Designing a minibinder against a Eubacterium DUF488 family protein

The chemical problem at this site is to cover exposed nonpolar side chains while accommodating the charged groups and backbone around them. The target, a DUF488 family protein from Eubacterium or possibly one domain of it, presents a greasy helical surface bordered by arginines and a glycine-containing loop. All structures and binding effects described here come from computation, and none has been measured.

Target sequence: MKIYTMGFKGKSQEEFIKTINKKKIELVVDMRERNRFPMLGFCNEGELKKCLKEKCNCDYLYNSMLAPMCGYYEAYTERAISWDEYVAKYKETLSERGIAGRFLIDCMEYERIMIICLGKTPGRCSRKLLAEWLQERIRGIEIEIKHL

Starting binder sequence: SKEELEKEAEDSFDIAVTIDDEEEQIKAIKKSIEKLEKLLKAYGEDNPYIKKIIKVLEKLLELLKQ

Predicted structure:
Amino acid sequence: MKIYTMGFKGKSQEEFIKTINKKKIELVVDMRERNRFPMLGFCNEGELKKCLKEKCNCDYLYNSMLAPMCGYYEAYTERAISWDEYVAKYKETLSERGIAGRFLIDCMEYERIMIICLGKTPGRCSRKLLAEWLQERIRGIEIEIKHL
Amino acid sequence: SKEELEKEAEDSFDIAVTIDDEEEQIKAIKKSIEKLEKLLKAYGEDNPYIKKIIKVLEKLLELLKQ
Repeated sequence: MKIYTMGFKGKSQEEFIKTINKKKIELVVDMRERNRFPMLGFCNEGELKKCLKEKCNCDYLYNSMLAPMCGYYEAYTERAISWDEYVAKYKETLSERGIAGRFLIDCMEYERIMIICLGKTPGRCSRKLLAEWLQERIRGIEIEIKHL
Repeated sequence: SKEELEKEAEDSFDIAVTIDDEEEQIKAIKKSIEKLEKLLKAYGEDNPYIKKIIKVLEKLLELLKQ
């Protein structure tokens, strides 16, 4: 299984489609807490799902349980907690939610998967943490990661 | 209830796929398949979600035996 990560910020619809097709992504996994806002344009759930199906022949999965708990990321950005404290809490949340098992149930049939969120870069971002946590926690299959 | 059966199946699966030791993982996968097959016969023989979980467990077992 190969997992790519990418963020929407700073990308046009055309750039997004081109990347999905170039990398031959079979499933896009949307980890956003919310994916239905009027101002998101093509990033809204309905428009995104339709675009992926029609222009990429690519399935779409939304799971808000992949998102960090509300407030922990905010606490980190406000310097109320350290990066290490944020990471530890996010990983604890993923374990408590049974995400390793749920990810395989939903995604094991796909070879090339892309995890998406809003952020522009992969630096200190939740999509990087999620992909690496999945690779660490899931045993019995080989997972390769590529942050875009 | 259907929801309780599906949750029990998910929890059993999540434990199995996160076991580090290969021998213990194989044992856990086999026990999970047996448990879920018993659940299907007792309460939800036509539950497609639990059947999917069993199929994924069987695929994992196949990969680990190679």

The binder has three helices and 66 residues, so every higher residue number below belongs to the target. Binder helix 1 lies along the target's A100, G101, R102, L104 and I105. Helix 2 reaches R139, and helix 3 runs across I105, M108 and G140. Each variant is built on and compared with the working design, the best one up to that point.

1. Q25W with K52F is predicted to be very harmful. Binder Q25 and K52 hydrogen bond to the backbone of R139 and I105, respectively, and rest against those residues. The aromatic replacements add bulk and probably cannot reproduce those bonds, although the variant has no reliable pose in which to check.

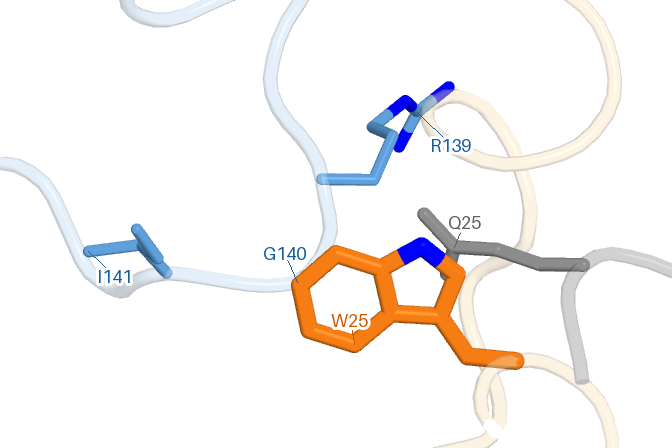
Q25W near target R139, G140 and I141, with the old side chain gray, the new one orange and target residues blue. In every panel, a dashed line is a polar contact in that particular model; a bond that most other predictions lack is treated as absent in the text.

2. With L60K and L63I, predicted binding is much weaker. L60 lies against target M108, while L63 only grazes M108, G140 and I141. Putting a charge into the nonpolar contact at 60 is a plausible cause, but the new complex is too uncertain to show it.

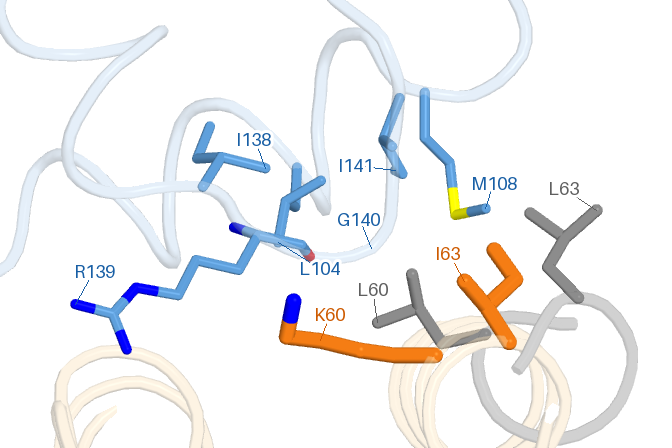
L60K and L63I beside target L104, M108 and I138 through I141.

3. V17A with L63F sends computed binding sharply down. V17 sits against target A100 and L104, and its backbone hydrogen bonds to that of R139. Alanine would fill less of this space, while phenylalanine adds bulk at the margin. No dependable placement emerges, and either could be responsible.

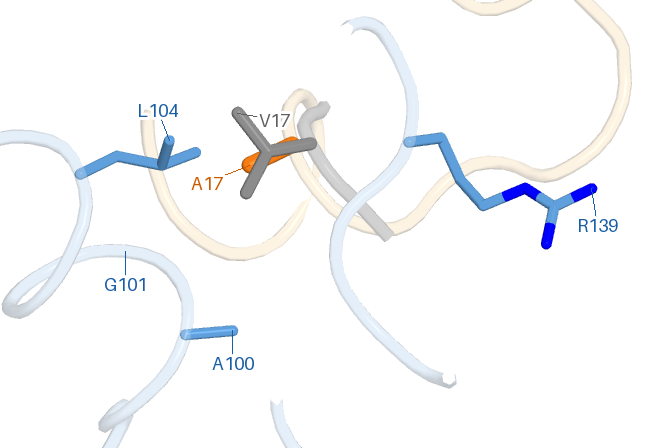
V17A with target A100, G101, L104 and R139.

4. The pair F13Y and V17M is computed to be strongly unfavorable, leaving the binding geometry unresolved. F13 covers target G101, L104 and I105, next to V17. Tyrosine adds a hydroxyl that needs a polar partner and methionine is longer than valine, so either may disturb a close fit.

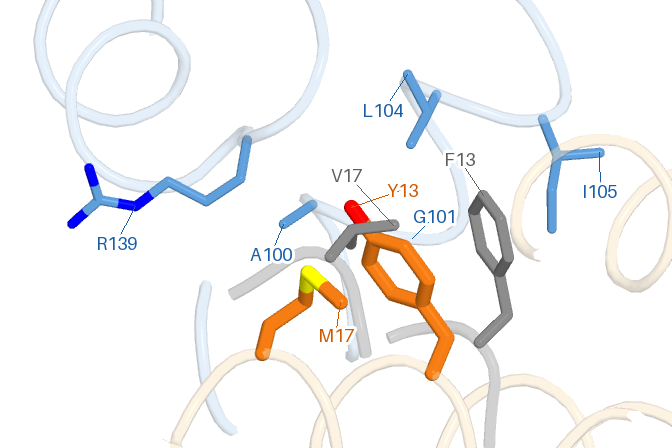
F13Y and V17M facing target A100, G101, L104, I105 and R139.

5. K55R with L63K is predicted to be helpful. Position 55 has no lasting target contact with either residue. K63 settles against M108, which leucine only skimmed, and binder L60 gains contact with I141. Lysine may suit this edge because its carbon chain can lie on methionine with the charge left in water. Both mutations enter the working design.

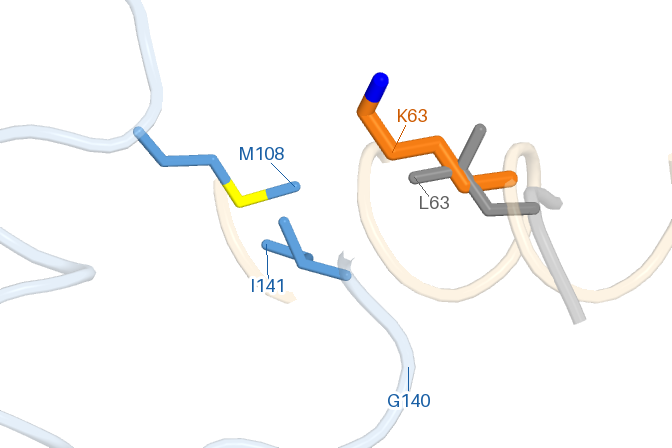
L63K beside target M108, G140 and I141.

6. Computed binding goes down steeply with I19H and L64F. Binder loop residue I19 is at the fringe of R139, and L64 rests on G140. A rigid ring may fit poorly against the target backbone at that glycine, and histidine could unsettle the binder loop. The model gives no trustworthy complex to distinguish these ideas.

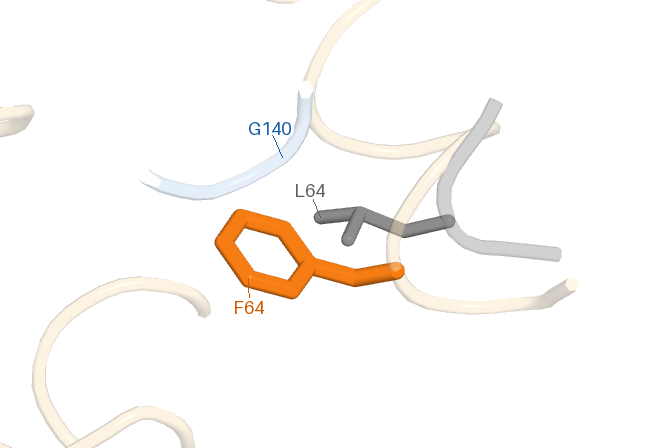
L64F next to target G140.

7. K51A with K59M gives stronger predicted binding. Position 51 stays clear of the target. In the working design K59 only brushes M108 and E109, whereas M59 lies against M108, although L60 loses its contact with I141. An uncharged, flexible chain is a reasonable partner for methionine, but K51A could also contribute. Both are carried forward.

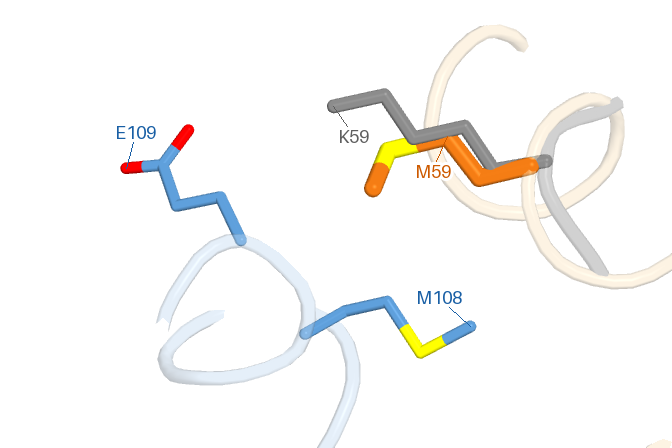
K59M near target M108 and E109.

8. V17W with Y49M is computed to be unfavorable. Tryptophan keeps A100 and L104 and reaches G101 and I138, but the backbone bond to R139 disappears. Binder D14 also loses its hold on G98 and G101, and M49 mostly gives up tyrosine's contact with I105. New contacts from V56 to I105 and K63 to I141 apparently do not compensate. The large ring may be displacing helix 1.

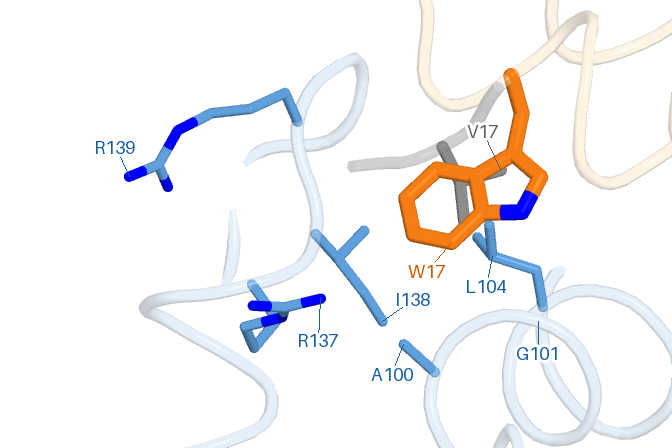
V17W among target A100, G101, L104 and R137 through R139.

9. Predicted binding is far weaker with V17L and K63L, and the binder finds no convincing position. Leucine at 63 removes the lysine lying on M108, though earlier designs dock with leucine there. That casts suspicion on position 17, where leucine's longer shape may interfere with the close backbone approach to R139.

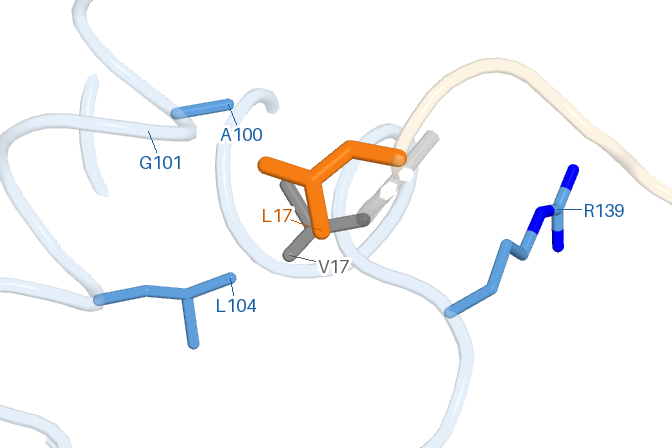
V17L with target A100, G101, L104 and R139.

10. T18I with I19T is predicted to be severely harmful. The mutations exchange a polar and a nonpolar side chain where binder helix 1 ends. T18 makes only glancing contact with A100, R137 and R139, as I19 does with R139. These faint contacts do not explain the result, and the variant's pose is uncertain.

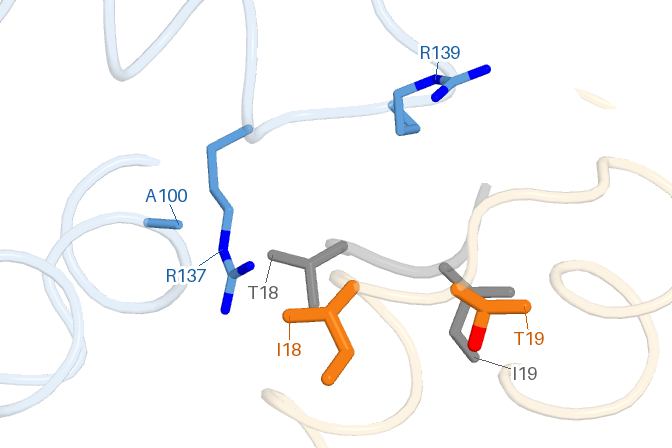
T18I and I19T near target A100, R137 and R139.

11. With D14N and V56L, computed binding goes up greatly. N14 keeps aspartate's contacts with G98 and G101, including the hydrogen bond to the G101 backbone. L56 extends valine's contact with M108 to I105 and E109, while K63 comes away from M108. Leucine probably fills the space better, and a neutral amide may be easier to bury than a carboxylate, but their shares are not separated. Both join the working design.

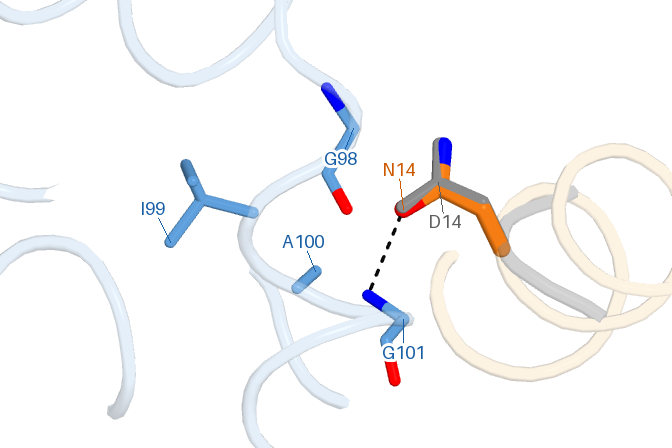
D14N beside target G98, I99, A100 and G101.

12. E10M with F13L is computed to be highly unfavorable. M10 touches G101, R102 and I105 but cannot form glutamate's salt bridge with R102. L13 retains G101 and loses L104 and I105. Binder N14 also lies less closely on G101, while K52 gains contact with I105. The added nonpolar contacts seem a poor exchange for the charge pair and the ring's coverage.

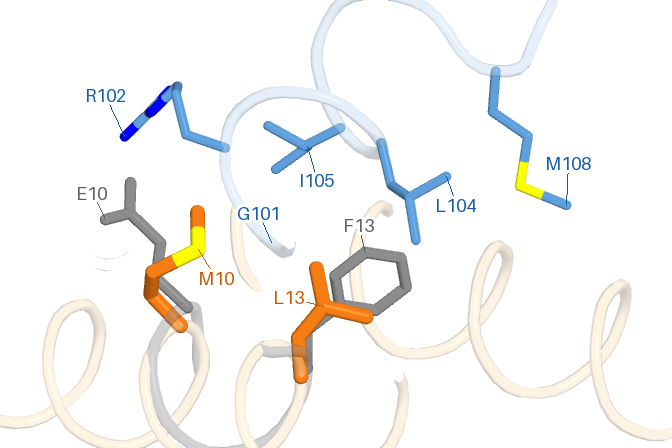
F13L and E10M facing target G101, R102, L104, I105 and M108.

13. K2R with D46G is predicted to be harmless, leaving computed binding about level. Neither position, in binder helix 1 and a loop respectively, engages the target before or after. Binder E10 picks up contact with I105 without evident benefit, and the mutations are not kept.

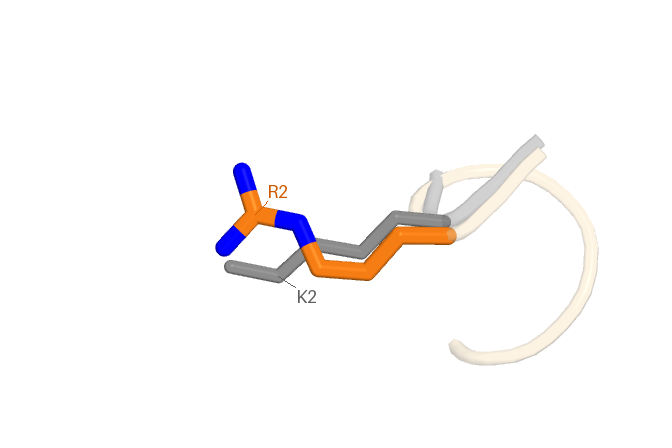
K2R, with no target residue close enough to be drawn.

14. F13H with T18R makes predicted binding much weaker, with no credible docked arrangement. Histidine offers a smaller, more polar ring to the greasy L104 and I105. T18 makes a backbone hydrogen bond to R137 in the working design, and arginine there would bring two positive charges together. Either change could be costly.

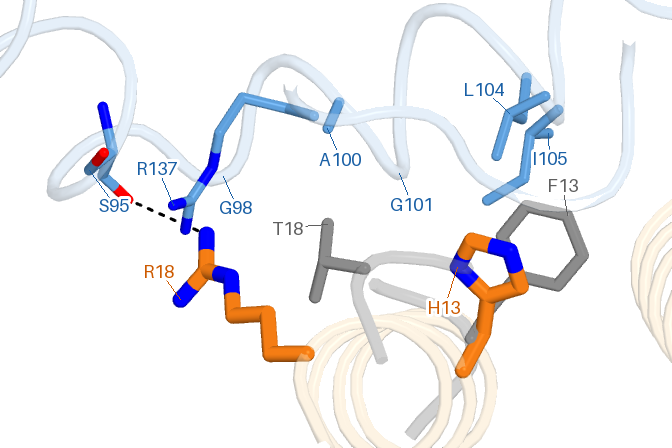
F13H and T18R with target S95, G101, L104, I105 and R137.

15. Computed binding falls a long way with E10H and L60K. Histidine lacks the negative charge that pairs with R102, and lysine replaces a leucine now resting on G140 and I141. As in the other variant containing L60K, the pose is unreliable, which suggests without proving that this position needs a nonpolar residue.

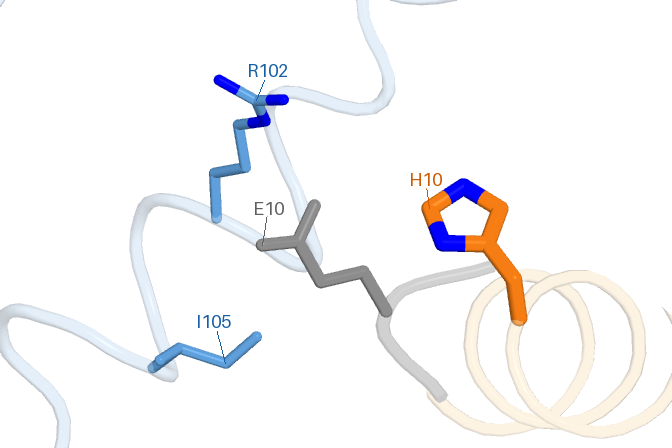
E10H near target R102 and I105, with the variant laid onto the earlier design's pose.

16. F13S with T18D is predicted to be very harmful. D18 forms a salt bridge with R137 and a hydrogen bond to S95, but S13 abandons G101, L104 and I105. The binder appears to shift: N14 loses its bond to G101, V17 and Q25 lose theirs to R139, and the backbones of binder I19 and D20 bond to R139 instead. The new polar contacts seemingly cannot offset these losses.

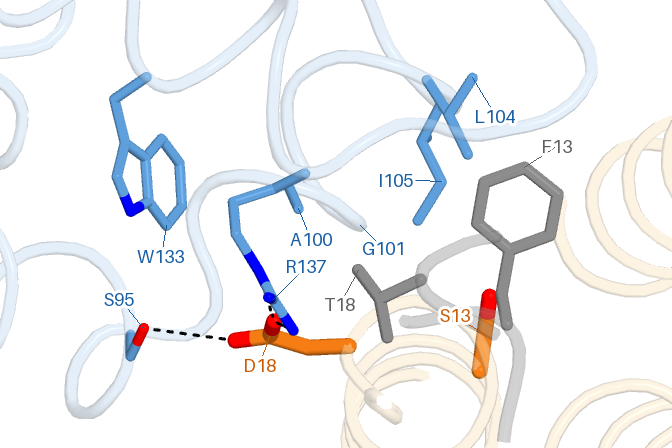
T18D and F13S with target S95, G101, L104, I105 and R137.

17. For D20H with L56I, predicted binding is far weaker. H20 lies against R139, which the aspartate only approached, along with R137. I56 keeps I105 and M108 but loses E109. Removing a negative charge near arginines may matter, as may isoleucine's branching close to the backbone, but the modest contact changes hardly account for so large an effect.

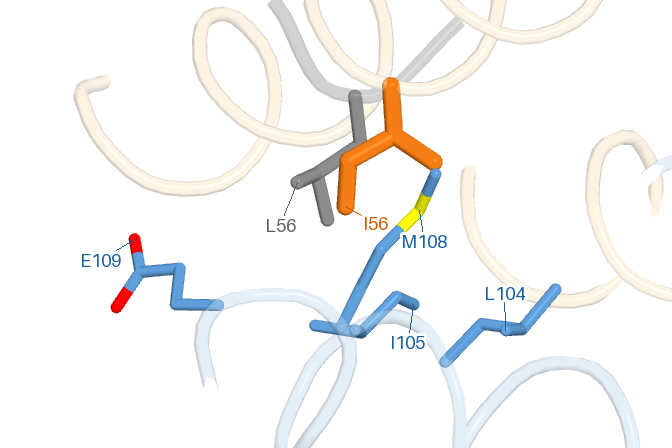
L56I against target L104, I105, M108 and E109.

18. Q25N with K63Q is computed to be strongly unfavorable. Asparagine keeps the amide but is one carbon shorter, and it loses both the hydrogen bond to the R139 backbone and close contact with that residue. Position 63 remains marginal near G140. The shorter reach at 25 is the likelier explanation.

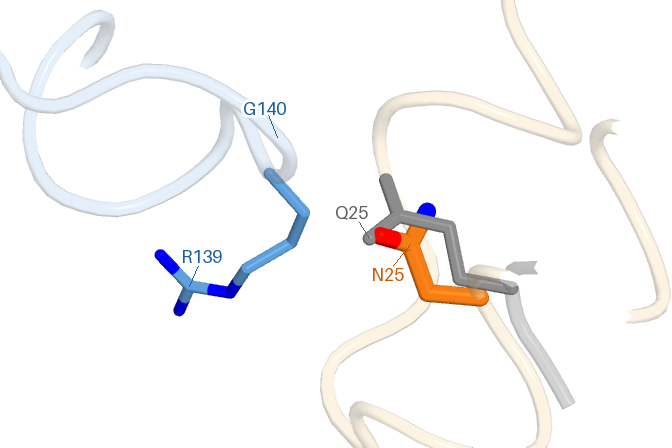
Q25N near target R139 and G140.

19. With E10D and L56M, computed binding goes down. D10 preserves the salt bridge with R102. M56 keeps I105 and M108 and trades E109 for L104. The shorter acid may pair less comfortably, or methionine may pay for its flexibility, but the contacts do not settle the cause.

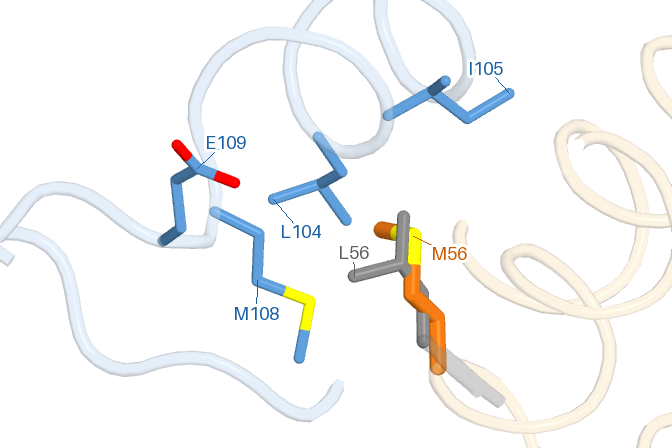
L56M against target L104, I105, M108 and E109.

The best design overall is variant 11, which carries D14N, K51A, K55R, V56L, K59M and L63K. Its interface is modelled with confidence, and its predicted binding is much stronger than that of the starting design.

Final binder sequence: SKEELEKEAEDSFNIAVTIDDEEEQIKAIKKSIEKLEKLLKAYGEDNPYIAKIIRLLEMLLEKLKQ

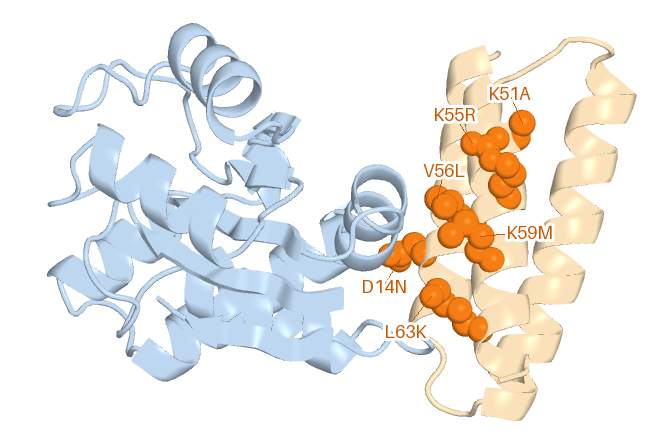
The final complex, with the target pale blue, the binder pale orange and side chains that differ from the start as orange spheres.

The predictions favor a closely fitted nonpolar center held by polar contacts at its edges, though the paired mutations make each single preference an inference. On binder helix 1, they favor phenylalanine at 13 over target G101, L104 and I105, and compact valine at 17 against L104, with its backbone bonded to R139. On helix 3, Y49 and I53 cover I105, leucine at 56 spans I105, M108 and E109, methionine at 59 meets M108, and leucine at 60 rests on G140 and I141. Lysine is accommodated at the margin at 63.

Around this center, the favored residues are glutamate at 10 for R102, asparagine at 14 for the G101 backbone, and glutamine at 25, long enough to reach the R139 backbone. K52 bonds to the backbone of I105, and the backbone of T18 to R137. The predictions argue against smaller or more polar residues at 13, resizing 17, shortening 25, placing a positive charge at 60, and gaining new contacts at the expense of the existing backbone hydrogen bonds.